User: How can a small helical protein grip a surface where exposed hydrophobic side chains sit among charged ones? The target is an archaeal thioredoxin.

Target sequence: MNVVKIFVQDTCPNCPPSKELGKELAKKGLNVEVHNIRTPDGLAESLMHDILSTPSTVVFKNGVKVKSYLGITPKIDELLEALT

Starting minibinder: QRERERREARRFARLFAREALQSPADRRKVMRAARRRIRERYGGRLSEREFNRAVRELLRRLFRLVFAALEEDSDPGFSEEEFEEFRREIRAQ

Predicted complex (target, then binder):
């Protein structure tokens, strides 16, 4: 199962582009999870994947992590290529 | 007596989340302690998927207590002893 996990938080000036990336990916039919690390569940998820900064994006292809973009918002074309 | 214990557990949870999650090193200590606790509780009988699910659920319960520490209607899912054991494990690292 392919999943894109996006990690954000409320006081994060660089997070809006990643939130927009999530919306665009969802429009393309991808399974996108947006995790706010200032919530209990989002914080737990961030620890499970060793996320230390926001925004961050982690891409899973068939249950396997294939790419991470830490502290930045990737370009959508780069992310989609990781899924091919 | 029991109410005092609940207040102390909530206070510990707040301090733990504030201080233990401020740095990358502390976050890794939390993960190591959580994994160790699940491994000890289940004796290595879990598949990798089951193990990761148990670790995630332990963290969710811990952080739900932390975020709800000021609200008296919270369901703490942890005893004070479980918190103290977990805290000791993190500090020992």
């Amino acid at each position: 199962m392919n999943v894109v996990k996006i990690f954000v938080q409320d006081t994060c000036p660089n997070c809006p582009p990643s939130k927009e990336l999530g919306k665009e990916l969802a429009k393309k039919g991808l399974n996108v999870e947006v995790h706010n690390i200032r919530t209990p569940d989002g914080l737990a998820e961030s620890l499970m994947h060793d996320i230390l900064s926001t925004p961050s994006t982690v891409v899973f292809k068939n249950g396997v992590k294939v790419k991470s973009y830490l502290g930045i918002t990737p370009k959508i074309d780069e992310l989609l290529e990781a899924l091919t | 007596q029991r109410e005092r214990e609940r207040r102390e557990a909530r206070r510990f949870a707040r301090l733990f989340a504030r201080e233990a999650l401020q740095s990358p090193a502390d976050r890794r200590k939390v993960m190591r302690a959580a994994r160790r606790r699940i491994r000890e509780r289940y004796g290595g009988r879990l598949s990798e998927r089951e193990f990761n699910r148990a670790v995630r659920e332990l963290l969710r319960r811990l952080f739900r207590l932390v975020f709800a520490a000021l609200e008296e209607d919270s369901d703490p899912g942890f005893s004070e002893e479980e918190f103290e054991e977990f805290r000791r494990e993190i500090r020992a690292q």

Model: It has to cover the greasy groups without stranding the charges. The site is a target helix and its flanking loops, where P40, L43, A44, L47, M48 and L52 offer nonpolar surface beside the acidic D41, E45 and D50 and the basic K5 and R38. Every structure and outcome here is a computational prediction, with no assay behind it. Each mutant is built on and compared with the incumbent, the best design so far.

User: Are the binder edits L21A and F67M tolerated together without loss of affinity?

Model: No, predicted affinity falls sharply. In helix 1, L21 rests against target L43 and L47, whereas alanine only grazes R38 and L43. In helix 3, F67 covers target R38, T39 and P40, and methionine keeps just T39 and P40. Binder R27 gains a hydrogen bond to target S46, but the lost coverage probably outweighs it. Neither edit can be blamed alone.

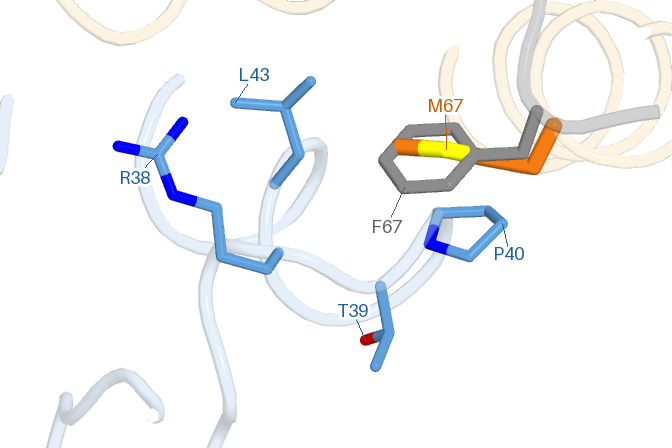
F67M near target R38, T39, P40 and L43, with the old side chain gray, the new one orange and target residues blue. Only one of the repeated predictions is pictured each time, with dashes for its possible hydrogen bonds; a bond that most other predictions lack is treated as absent in the text.

User: Is the effect of P24V with V30I, both in helix 2, positive, negative or null?

Model: Essentially null, as predicted. Valine meets target L52 just as proline does, while isoleucine gives up V30's contact with target L47. Binder R28 gains a salt bridge to target D50, and binder L21 leaves target L43. Gains and losses may cancel, and the starting design stays the incumbent.

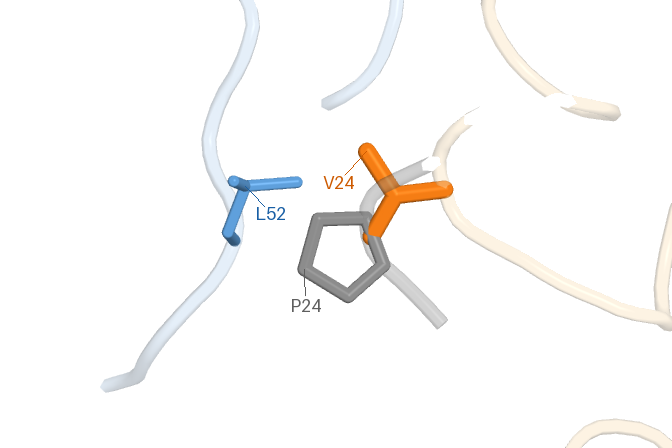
P24V beside target L52.

User: Does the M31R mutant represent an improvement in binding?

Model: No, it is a predicted regression. M31, in helix 2, lies against target L47 and M48. Arginine trades those contacts for a salt bridge with target D50, and binder R60 picks up target A44. An exposed ion pair, competing with water, seems poor payment for uncovering hydrophobic surface.

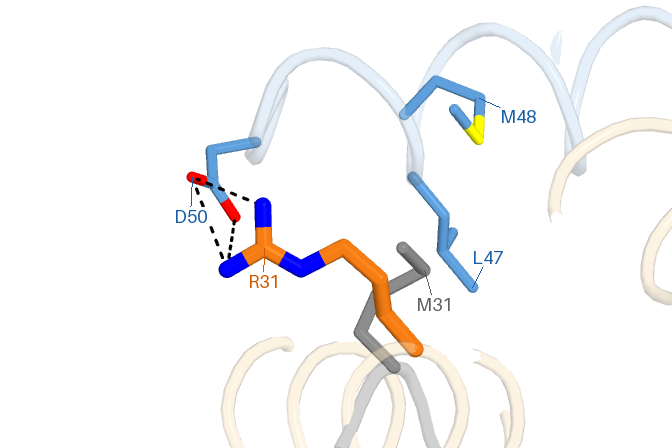
M31R with target L47, M48 and D50.

User: Does L59M, in helix 3, lose affinity for the target?

Model: Yes, the prediction is a loss. Both side chains touch target A44 and L47. Elsewhere binder V30 loses target L47, and binder R28 pairs with target D50. The contacts give no clear cause, though flexible methionine may fill this space less snugly than branched leucine.

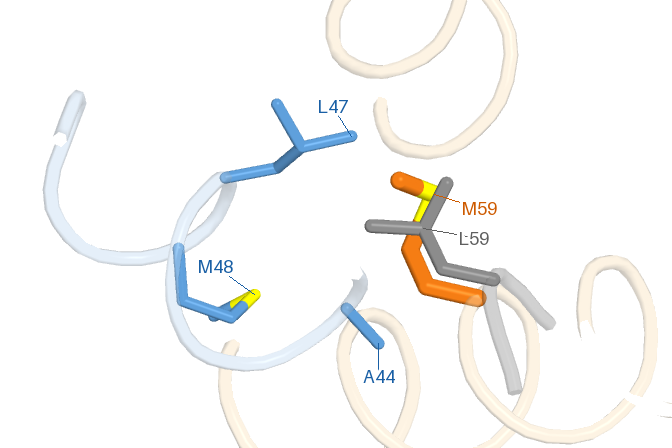
L59M with target A44, L47 and M48.

User: What does L21I do to binding?

Model: Nothing notable; predicted binding holds steady. Isoleucine keeps target L43 and lets go of L47, suggesting that this position's contact with L47 is dispensable. The edit is not carried forward.

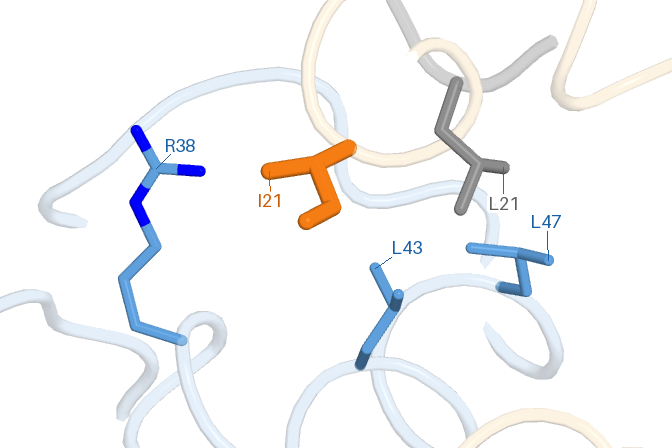
L21I with target R38, L43 and L47.

User: Are F63Y and R64I, in helix 3, tolerated together?

Model: No, predicted affinity drops heavily. In the incumbent, F63 sits amid target P40, L43, A44 and L47, while R64 leans on P40 and forms a salt bridge with D41. The mutant cannot be placed reliably on the target, so its contacts are unknown. Burying a hydroxyl and removing a charge partner are both plausible costs.

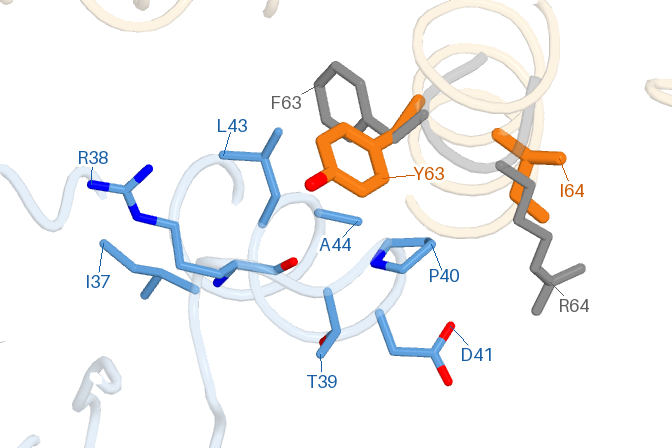
F63Y and R64I with target residues including P40, D41, L43 and A44.

User: Is the effect of R27A with M31R positive, negative or null?

Model: Negative, in the prediction. R27, in helix 2, lies along target L47 and L52 and hydrogen-bonds to the backbone of I51; alanine merely brushes the leucines. R31 makes only glancing contact with target L47 and M48, and binder R60 gains target A44. Since M31R is unfavorable alone, this pair leaves the cost of R27A open.

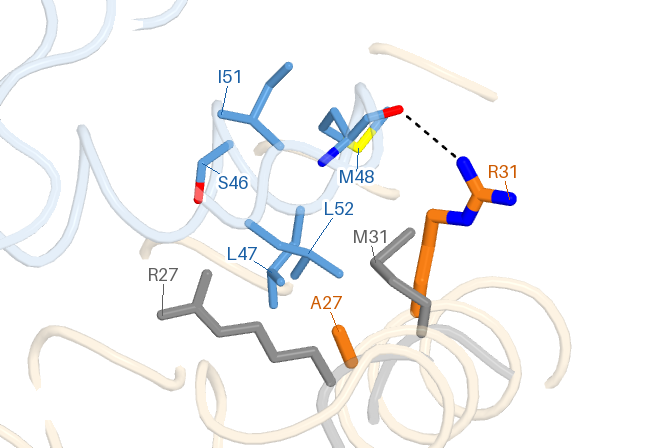
R27A and M31R with target S46, L47, M48, I51 and L52.

User: Does the L21R mutant represent an improvement?

Model: Yes, a predicted improvement, and it becomes the incumbent. The contacts do not explain why: leucine touches target L43 and L47, while arginine settles on no target residue. Arginine favors helices and tolerates water, which might suit the rim of an interface, but that is conjecture.

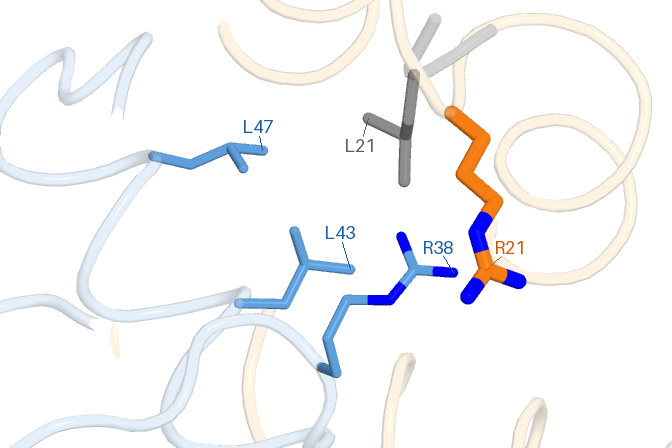
L21R with target R38, L43 and L47.

User: With R21 in place, does R27A alone lose affinity?

Model: Yes, modelled affinity is lost. In this incumbent, R27 hydrogen-bonds to target S46 and the I51 backbone while lying against L47 and L52. Alanine forms neither bond and scarcely reaches the leucines, and the binder moves on the target. Arginine appears to anchor helix 2 with both its hydrocarbon stem and its polar tip.

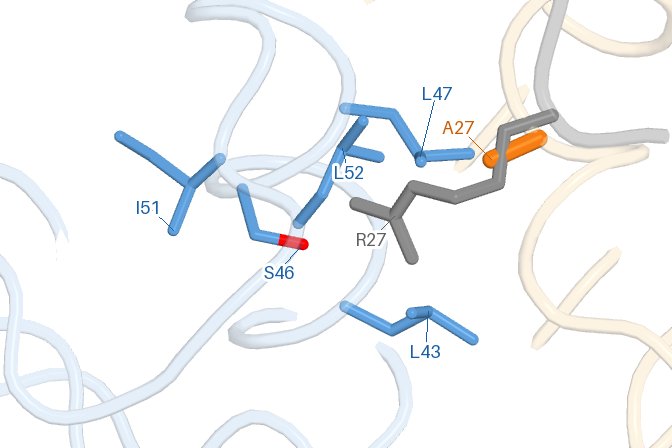
R27A with target L43, S46, L47, I51 and L52.

User: What does R27I with R56M do to binding?

Model: It weakens predicted binding greatly. Isoleucine cannot supply R27's hydrogen bonds. R56, in helix 3, touches target M48 and forms a salt bridge with E45, despite the like charge of K5 nearby; methionine cannot form that bridge. The mutant's placement is uncertain, and either loss could be responsible.

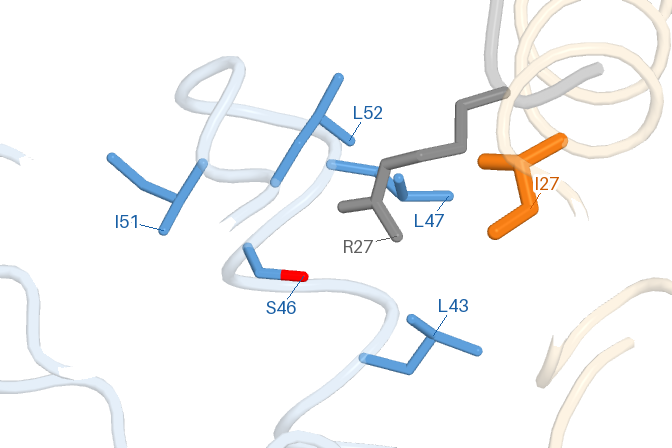
R27I with target L43, S46, L47, I51 and L52.

User: Are N52R and S74G tolerated together?

Model: No, computed affinity falls steeply. Binder N52, in helix 3, only skims target M48, and the loop residue S74 has no lasting target contact. The mutant finds no dependable binding position, and such sparse starting contacts do not explain why.

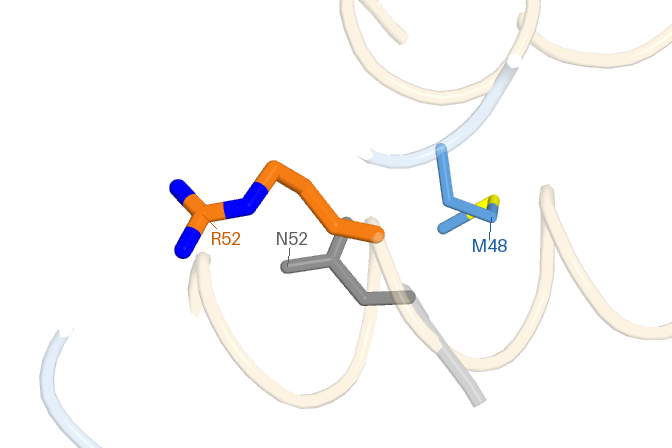
N52R near target M48, with the mutant laid onto the earlier design's pose.

User: Is the effect of P24I with R56E positive, negative or null?

Model: Strongly negative, by prediction. P24 only lightly meets target L52 in this incumbent, whereas R56 pairs with target E45. Glutamate might suit target K5, but it would face a like charge in E45. That makes R56E the likelier suspect, though it is not isolated and the mutant's contacts are unresolved.

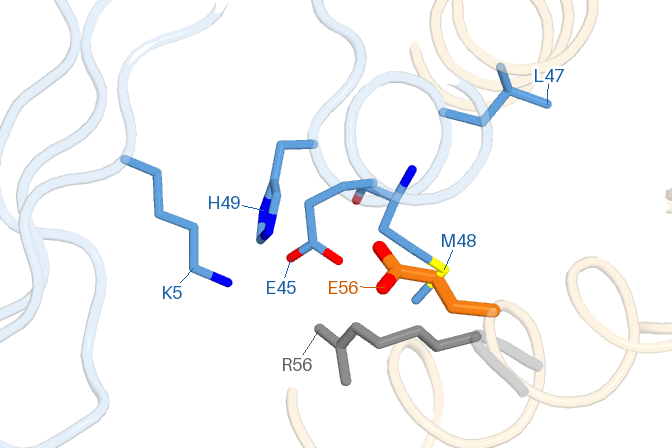
R56E near target K5, E45, M48 and H49, with the mutant laid onto the earlier design's pose.

User: Does E71R, in helix 3, represent an improvement?

Model: No, a large predicted regression. E71 makes no persistent target contact, yet with arginine there the complex becomes uncertain. The contacts offer no explanation. Adding positive charge to an arginine-rich binder could disturb its fold or its approach to the target.

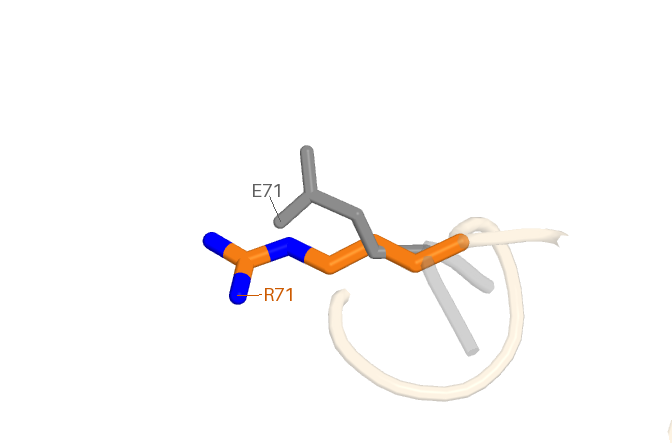
E71R, with no target residue close enough to be drawn.

User: Does the mutant with R56F and L59F lose affinity?

Model: Yes, it is predicted to lose a great deal. In the incumbent, L59 fits against target A44, L47 and M48, and R56 supplies the bridge to E45. No trustworthy arrangement emerges for the mutant. The rings may crowd the target helix, and the charge pair is forfeited too, so the causes cannot be separated.

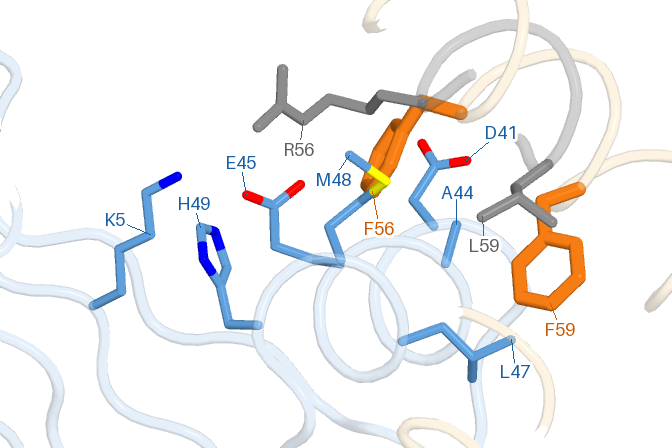
R56F and L59F near target E45, A44, L47 and M48, with the mutant laid onto the earlier design's pose.

User: What does R60L, in helix 3, do to binding?

Model: It severely weakens predicted binding. R60 rests against target D41 in the incumbent, while the leucine mutant has no well-defined docking. Although R60 forms no salt bridge in this incumbent, its positive charge probably suits the acidic patch of target D41 and E45, to which leucine offers nothing.

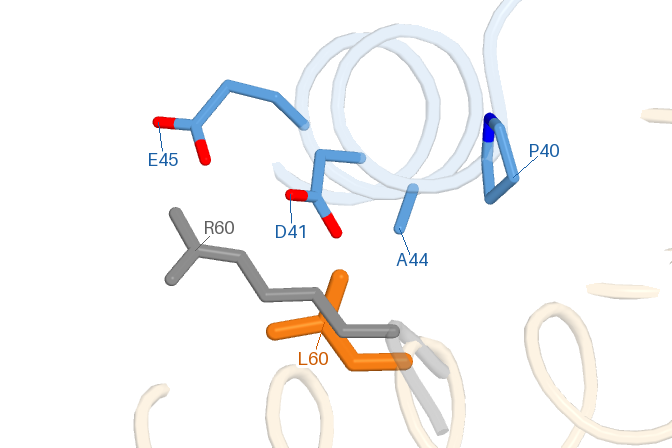
R60L with target P40, D41, A44 and E45.

User: Are F63W and F67K tolerated together?

Model: No, expected affinity drops sharply. The incumbent's phenylalanines cover target R38, T39, P40, L43, A44 and L47, and the mutant's position on the target is unreliable. Tryptophan may be too large, and lysine would bring positive charge near target R38. Either could account for the loss.

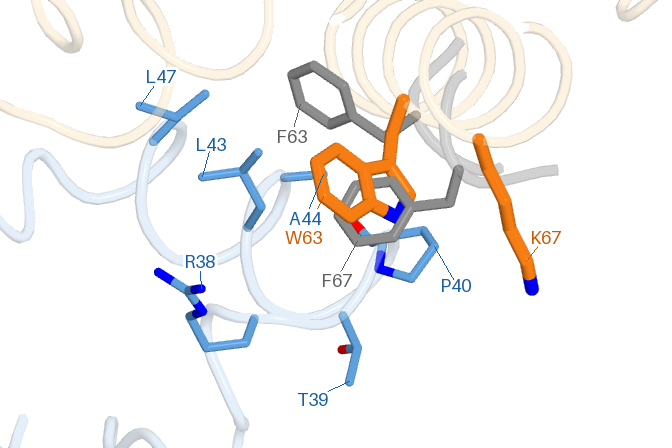
F63W and F67K with target R38, T39, P40, L43, A44 and L47.

User: Is the effect of R27F positive, negative or null?

Model: The predicted effect is strongly negative. Where arginine engages target S46, L47, I51 and L52, phenylalanine holds no stable contact, and the binder sits differently. Together with R27A, this suggests that bulk is no substitute for a flexible side chain that donates hydrogen bonds.

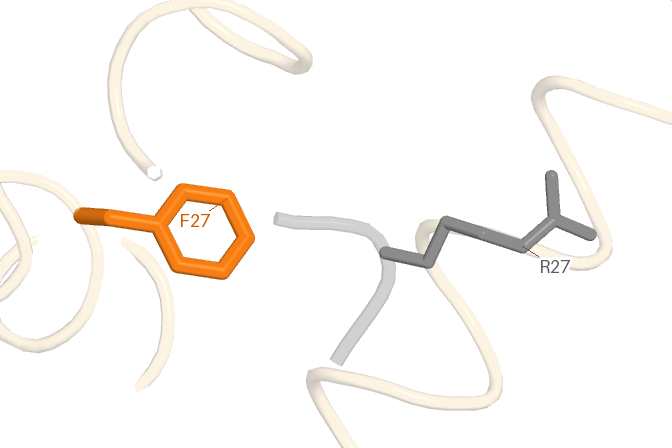
R27F, with the old binder laid onto the new pose and no target residue close enough to be drawn.

User: Does the mutant with A17L and L70A represent an improvement?

Model: Yes, a large predicted improvement, making it the incumbent. Neither A17 in helix 1 nor L70 in helix 3 has a regular target contact beforehand. L17 now just reaches target L43, A70 stays clear, and binder R21 comes to lie against target R38 and L43. Redistributing bulk may help helix 1 settle onto the target, but neither edit can be credited alone.

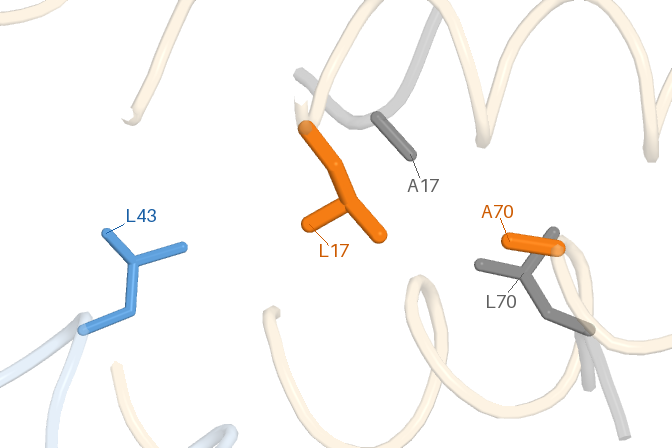
A17L and L70A with target L43.

User: Which design comes out best overall?

Model: The one carrying A17L, L21R and L70A. It is predicted to bind far better than the start, and its interface is modelled with confidence.

Final sequence: QRERERREARRFARLFLREARQSPADRRKVMRAARRRIRERYGGRLSEREFNRAVRELLRRLFRLVFAAAEEDSDPGFSEEEFEEFRREIRAQ

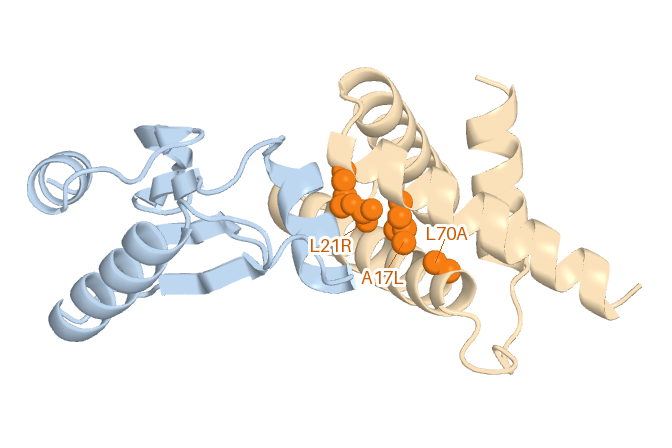
The final complex, with the target pale blue, the binder pale orange and side chains that differ from the start as orange spheres.

User: So what does this target want from a binder?

Model: The predictions favor a closely fitted hydrophobic center. Binder M31 covers target L47 and M48, L59 meets A44 and M48, and F63 and F67 span the surface from R38 to L47, with V30 and V55 assisting. The case for the phenylalanines rests on paired edits.

Around that center, they favor arginines. Binder R27 lies along target L47 and L52 and hydrogen-bonds to the S46 and I51 backbone. Binder R56 and R60 pair with target E45, and R64 with D41; of these three, only R60 is tested alone. At the rim, binder position 21 accepts several side chains and does best with arginine, while L17 and A70 are favored as a pair.

The predictions argue against trading M31's hydrophobic contact for a salt bridge, swapping L59 for methionine, or making R27 or R60 nonpolar. They also warn against assuming that a residue without target contacts is free to change, as E71R shows.